Side-chain changes in a nanobody against a PqqD family protein

The target was a PqqD family protein from Thermoproteota: MSEECRKYVIRVGDKEIFLGPDVMRVLHEYLHRPMSLEELARRLGLETWEEAYEVVKKVPAWALWTPLTMWILRLKKEGCISESEAAEA

The starting nanobody, numbered sequentially along its chain, was: QVQLQESGGGLVQAGGSLRLSCAASGYTSSIISMAWYRQAPGKEREFVAAITEEGDPQYADSVKGRFTISRDNAKNTVYLQMNSLKPEDTAVYYCAAKYFDGGYFETYWGQGTQVTVSS

Modelled complex:
């Protein structure tokens, strides 16, 4: 992963989570629909709700307040996701 | 339930400055992020600026370099310093907050404060 794209990585404990289309889709659902932190942890492949909470606290302001489609376009434009990953979004 | 109260709006001449404040109350856990939106008559509400609890800011392109968002975490209060105001900045400015309520993530909105920039 290029150094430019490291800014889209959230560190949680000994794990790193890249804010790509799949993660952002889950986070977008969490932000707009009833979902517990325990369910968010399961959806993100995390072990505990505390880890999910840390992810939410560390999401950049840009991602929290920008429509999902604009986030995907930014990642594609910066070369941080492939064209096929962007299309699946 | 979180409640947001905006203040600091008013009438100002083009080129002038205003500082908006938004105080949060009724919260039981951390407010993850706070933001400012604005809505001019006949237009859709648009994003202006946002900031996280950790101080990470974001700005709409139309306000970069003129507006500065800041936050006092101890008071859960967000500020918007608006400089070099233009008539196009005339709008009702709304505060918003993203916050955990009962383990669910919620967005709360204030009632708005009017900013009018005369030419």
């Amino acid at each position: 992963m290029s150094e430019e794209c490291r800014k889209y990585v959230i560190r949680v404990g000994d794990k790193e989570i890249f804010l790509g289309p799949d993660v952002m889709r889950v986070l977008h659902e969490y932000l707009h629909r009833p979902m517990s932190l325990e369910e968010l942890a399961r959806r993100l492949g995390l072990e505990t709700w505390e880890e999910a909470y840390e992810v939410v606290k560390k999401v950049p302001a840009w991602a929290l307040w920008t429509p999902l489609t604009m986030w995907i376009l930014r990642l594609k434009k910066e070369g941080c996701i492939s064209e096929s990953e962007a299309a699946e979004a | 339930q979180v409640q947001l109260q905006e203040s600091g709006g008013g009438l100002v001449q083009a080129g002038g400055s205003l500082r908006l404040s938004c105080a949060a109350s009724g919260y039981t856990s951390s407010i993850i992020s706070m933001a400012w939106y604005r809505q001019a008559p006949g237009k859709e509400r648009e994003f202006v600026a946002a900031i996280t609890e950790e101080g990470d800011p974001q700005y709409a392109d139309s306000v970069k370099g003129r507006f500065t968002i800041s936050r006092d975490n101890a008071k859960n209060t967000v500020y918007l310093q608006m400089n070099s105001l233009k008539p196009e900045d005339t709008a009702v400015y709304y505060c918003a907050a993203k916050y955990f309520d009962g383990g669910y993530f919620e967005t709360y909105w204030g009632q708005g404060t009017q900013v009018t920039v005369s030419s």

All structures and binding outcomes here were predicted by computer, and none has been measured.

The first trial changed K to L at position 98 and F to L at position 105, both in the binder's CDR3 loop. K98 had rested against target L64 and W65, and F105 against target Y30, L31 and V56. The pair was a large loss for predicted binding. No reliable bound structure emerged to show which change was responsible.

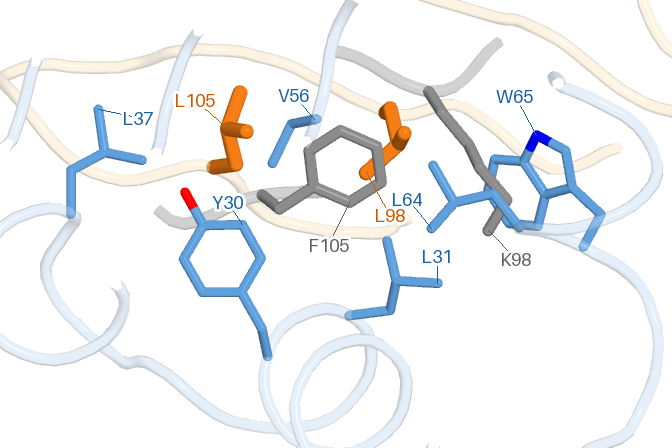
Binder changes K98L and F105L near target Y30, L31, L64 and W65, with old side chains gray, new ones orange and target residues blue. Only one of the repeated predictions is pictured each time, with dashes for its possible hydrogen bonds; the text goes by what most predictions agree on, which may be fewer bonds.

Next came S to W at position 33, in CDR1, where serine had touched target W65 and hydrogen-bonded to it. Honestly, the modelled mutant looked like a big step backward. Its placement was uncertain, but tryptophan probably could not reproduce the small hydroxyl's bond.

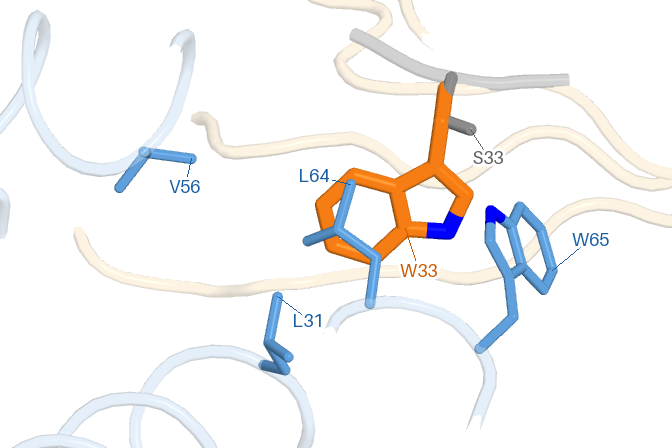
Binder S33W laid onto the earlier pose, near target L31, V56, L64 and W65.

Changing S to A at position 33 removed only the hydroxyl from that contact with target W65. This was expected to make binding much weaker. The complex was again poorly defined, and since alanine adds no bulk, the missing hydrogen bond was the likely cause.

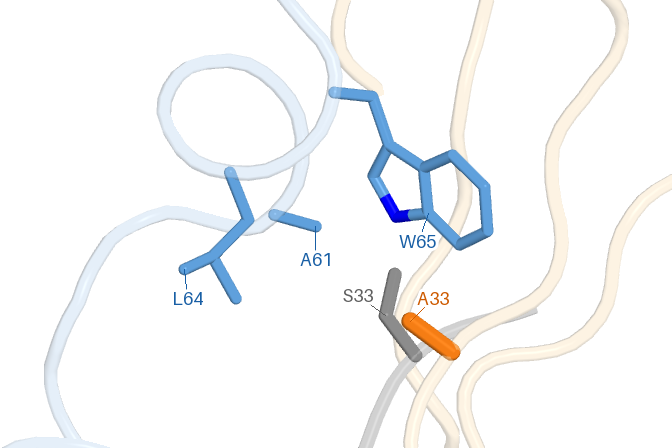
Binder S33A beside target A61, L64 and W65.

The fourth trial changed F to S at position 105, removing the ring that lay against target Y30, L31 and V56. It was a heavy loss for computed binding. No convincing pose remained, perhaps because serine was too small and polar for this hydrophobic patch.

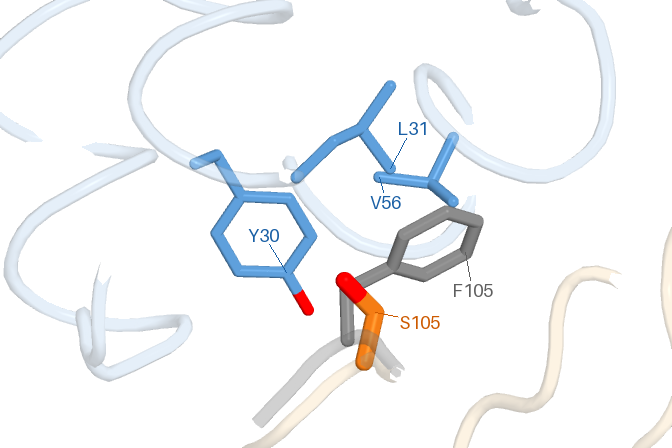
Binder S in place of F105, beside target Y30, L31 and V56.

Then F to L at position 105 was tried alone, facing the same target residues. In the prediction, this mutant looked like a major improvement, and it became the best design so far. L105 touched target Y30, while binder I32 gained contact with target V56. A hydrophobic side chain smaller than the ring may have let the binder seat better. The result also implicated the change at K98 in the first trial.

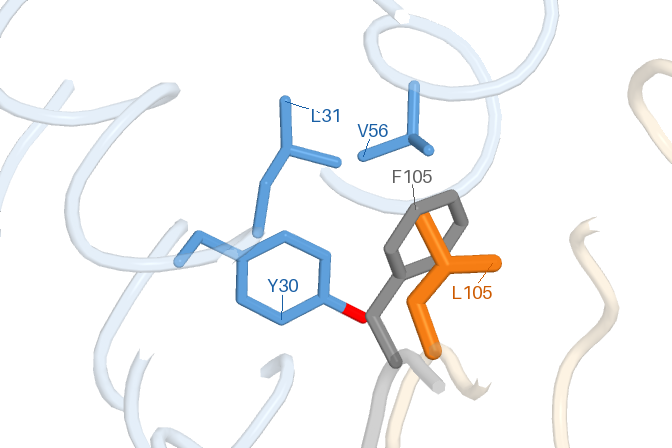
Binder F105L beside target Y30, L31 and V56.

With L105 in place, the next change was M to T at position 34, a CDR1 residue that only grazed target W65. Adding it was predicted to tighten binding, and it was kept. T34 also just brushed W65, and binder I32 lost its contact with target V56, so the contacts did not explain the gain.

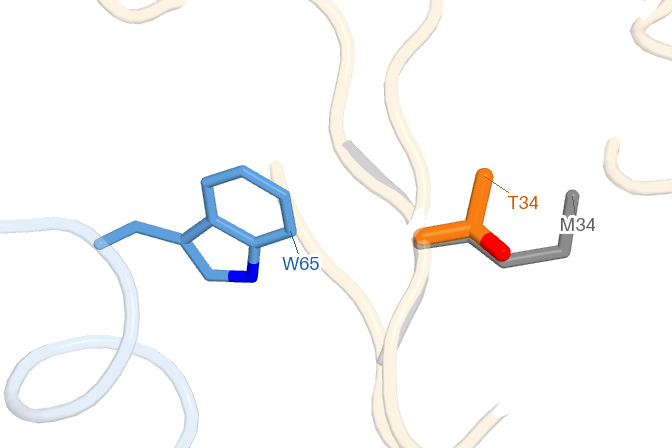
Binder M34T near target W65.

The seventh trial combined A to V at position 50, in CDR2, with F to G at position 100, in CDR3. A50 had touched target W65, while F100 had nestled among target Y30, L37, Y53 and V56. Together they were a large loss for predicted binding, with no dependable pose. Removing the ring could have left a hydrophobic gap, or valine could have crowded W65.

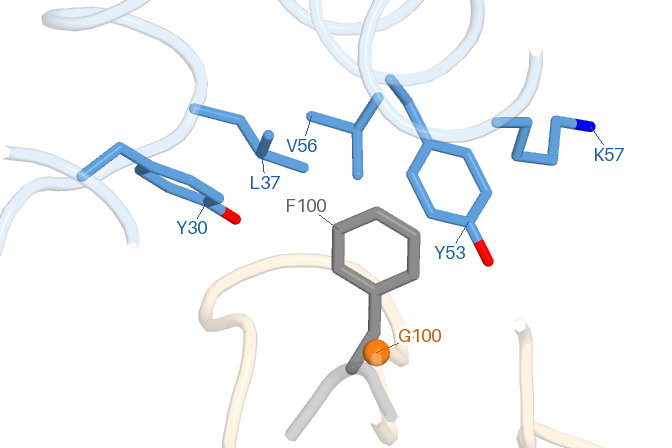
Binder F100G among target Y30, L37, Y53, V56 and K57.

In CDR2, Q to H at position 58 replaced a side chain lying against target A61 and W62. Honestly, the modelled mutant looked like a wash, and glutamine stayed. Histidine touched the same residues, apparently offering nothing extra.

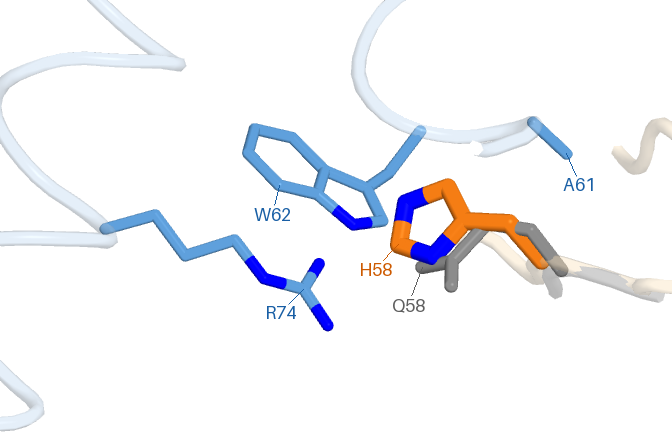
Binder Q58H near target A61, W62 and R74.

Changing L to G at position 105 removed a side chain that, in the best design so far, touched target Y30 and L31. This was expected to weaken binding greatly. The binder had no clear placement, suggesting, as with serine, that this patch needed hydrophobic cover.

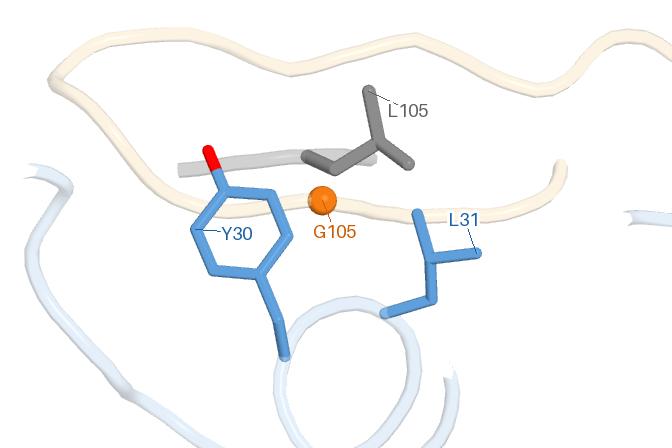
Binder L105G beside target Y30 and L31.

The tenth trial paired D to K at position 56, in CDR2, with K to S at position 98. D56 had hydrogen-bonded to the backbone of target A61, and K98 had lain against target L64 and W65. The combination was a severe loss for computed binding and gave no trustworthy structure. Lysine cannot accept a hydrogen bond as aspartate does, and serine lacks lysine's long hydrocarbon stem, so either change might have mattered.

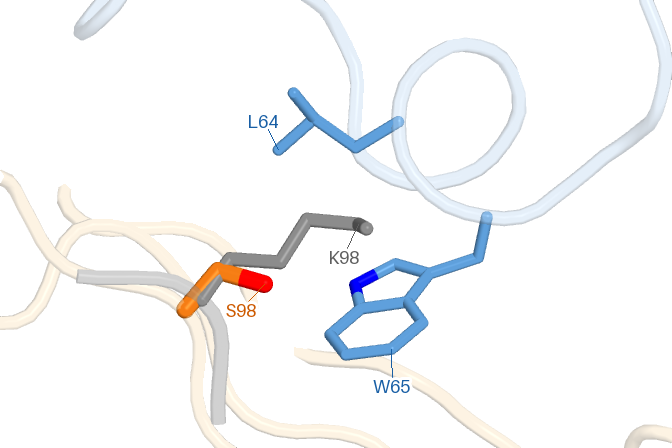
Binder K98S laid onto the earlier pose, beside target L64 and W65.

Next was G to T at position 103, in CDR3, where the glycine backbone had hydrogen-bonded to target Y30 and the backbone of target L37. The mutant looked like a step backward in the prediction. Those bonds disappeared, T103 merely skimmed target M35, and binder Y104 lost contact with target S36. Threonine branches close to the backbone, which may have distorted the loop.

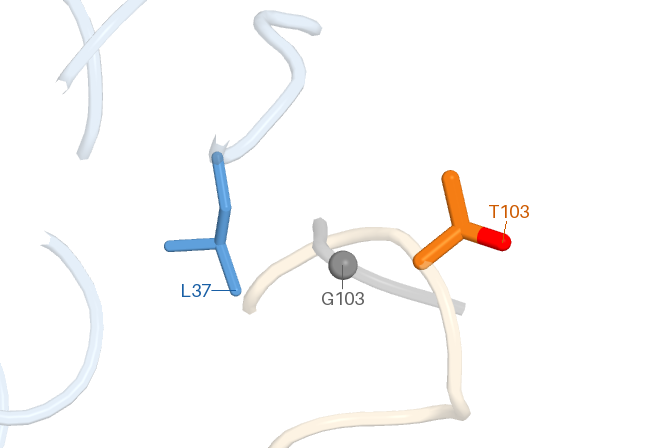
Binder G103T near target L37.

The twelfth trial changed Q to D at position 58 and G to Q at position 103. Q58 had touched target A61 and W62, while G103 had bonded to target Y30 and L37. Adding both was predicted to make binding tighter, and they joined T34 and L105 in the best design so far.

D58 still touched target W62 and formed a salt bridge with target R74. Q103 preserved the backbone bonds, lay against target S36, L37 and W49, and hydrogen-bonded to the backbone of target L37 and E38. Binder framework residue F47 gained contact with target W62 and T66, although binder L105 left target L31 and binder K64 came near the similarly charged R74. Charge pairing and glutamine's flexible reach were both plausible benefits, but neither change was tested alone.

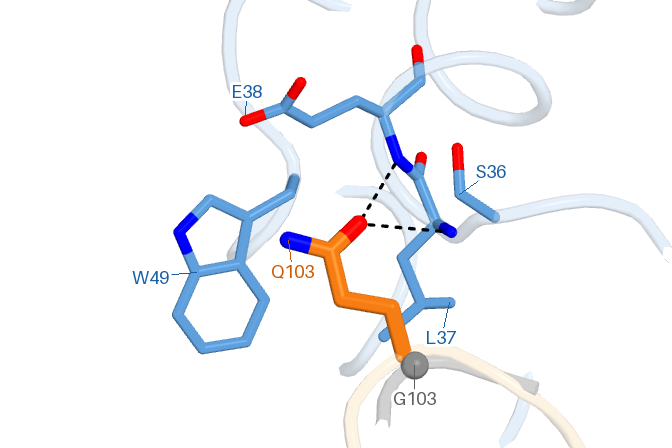
Binder G103Q beside target S36, L37, E38 and W49.

Two CDR2 changes followed, T to I at position 52 and D to Y at position 58. T52 had touched target A61, and D58 had engaged target W62 and R74. The pair was a loss for predicted binding. I52 reached target P60 and A61, and Y58 met target A61, W62 and T66, but the salt bridge vanished, as did binder F47's contacts with W62 and T66. Those losses may have outweighed both the new packing and the separation of binder K64 from R74.

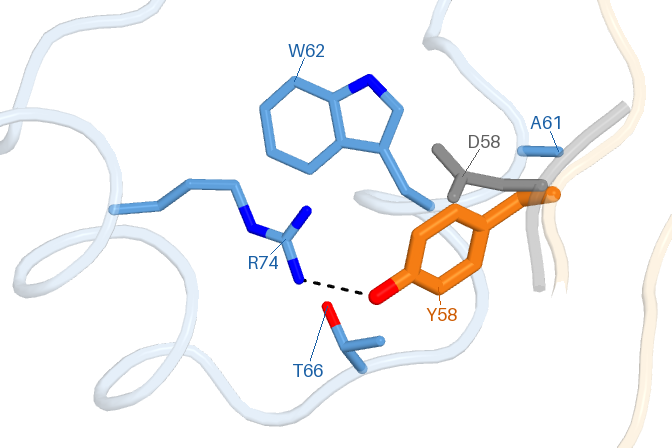
Binder D58Y among target A61, W62, T66 and R74.

Another trial changed S to P at position 33 and Y to F at position 59, in CDR2. S33 had bonded to target W65, whereas Y59 had scarcely reached target W62. Honestly, the modelled mutant looked like a long step backward. No settled pose emerged. Proline's lack of a hydroxyl fitted the earlier results at position 33, though F59 could have contributed.

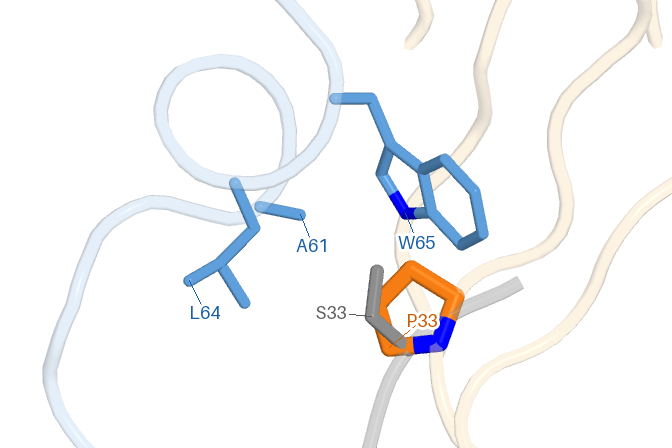
Binder S33P beside target A61, L64 and W65.

In CDR3, A to W at position 96 came with L to Y at position 105. A96 had touched target W65, and L105 had rested on target Y30, also bonding to it through the backbone. Adding these rings was expected to make binding far weaker. The bound arrangement was unresolved, but crowding at either site was plausible.

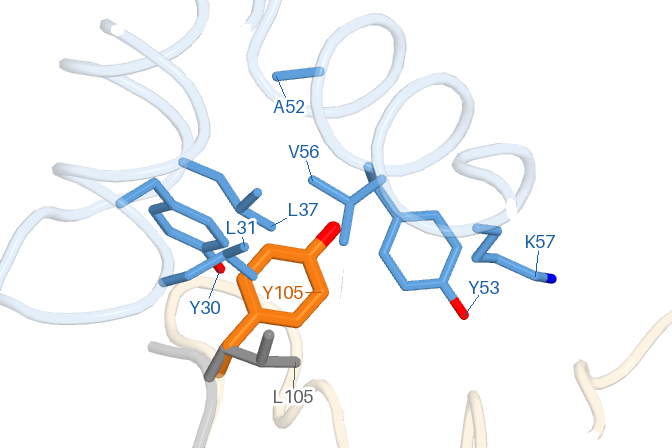
Binder L105Y laid onto the earlier pose, near target Y30, L31, Y53 and V56.

The sixteenth trial changed S to V at position 33 and Y to H at position 59, replacing the hydrogen-bond partner of target W65 and a glancing neighbor of target W62. This was a large loss for computed binding. V33 touched target A61, L64 and W65 without the hydrogen bond, and H59 made no consistent contact. Binder A50 shifted from target W65 to A61, binder K98 gained target L31, and binder I32 lost target L64. Packing seemed a poor substitute for serine's bond, although the effect of H59 was not separated.

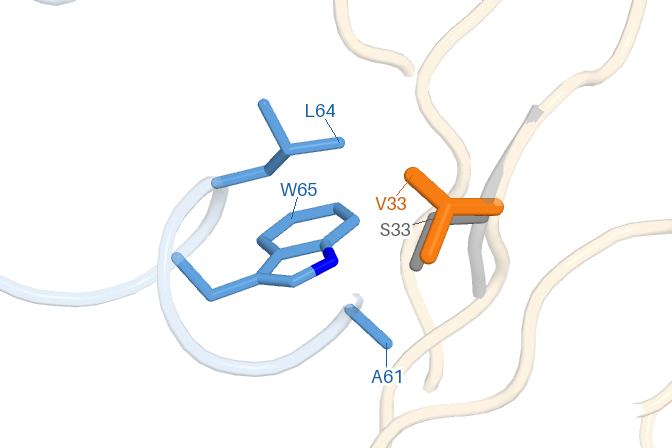
Binder S33V beside target A61, L64 and W65.

The best design overall came from the twelfth trial and was predicted to bind far better than the start. It carried M to T at position 34, Q to D at position 58, G to Q at position 103 and F to L at position 105.

Its sequence was: QVQLQESGGGLVQAGGSLRLSCAASGYTSSIISTAWYRQAPGKEREFVAAITEEGDPDYADSVKGRFTISRDNAKNTVYLQMNSLKPEDTAVYYCAAKYFDGQYLETYWGQGTQVTVSS

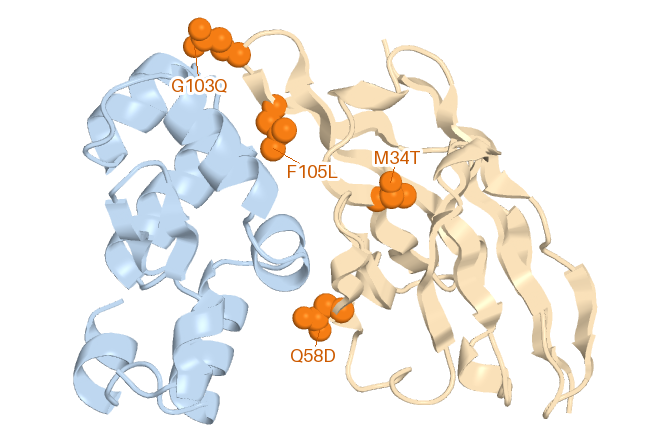
The final complex, with the target pale blue, the binder pale orange and side chains that differ from the start as orange spheres.

The predictions favored a binder that surrounded target W65, with a hydrogen-bonding serine at position 33, small alanines at 35, 50 and 96, aromatic Y37 and F47, and the long side chain of K98. At the hydrophobic patch around target Y30, the favored binder kept aromatic F100 and used leucine at 105 rather than phenylalanine, serine or glycine. It also paired an acidic residue at 58, facing target R74, with glutamine at 103, reaching the backbone of target L37 and E38. Threonine at binder position 34 helped for no evident reason.

The predictions argued against replacing binder S33, leaving position 105 without a hydrophobic side chain, or putting threonine at 103. Less directly, the paired changes cautioned against giving up binder K98, F100 or the aspartates at 56 and 58, and against enlarging the alanines around target W65.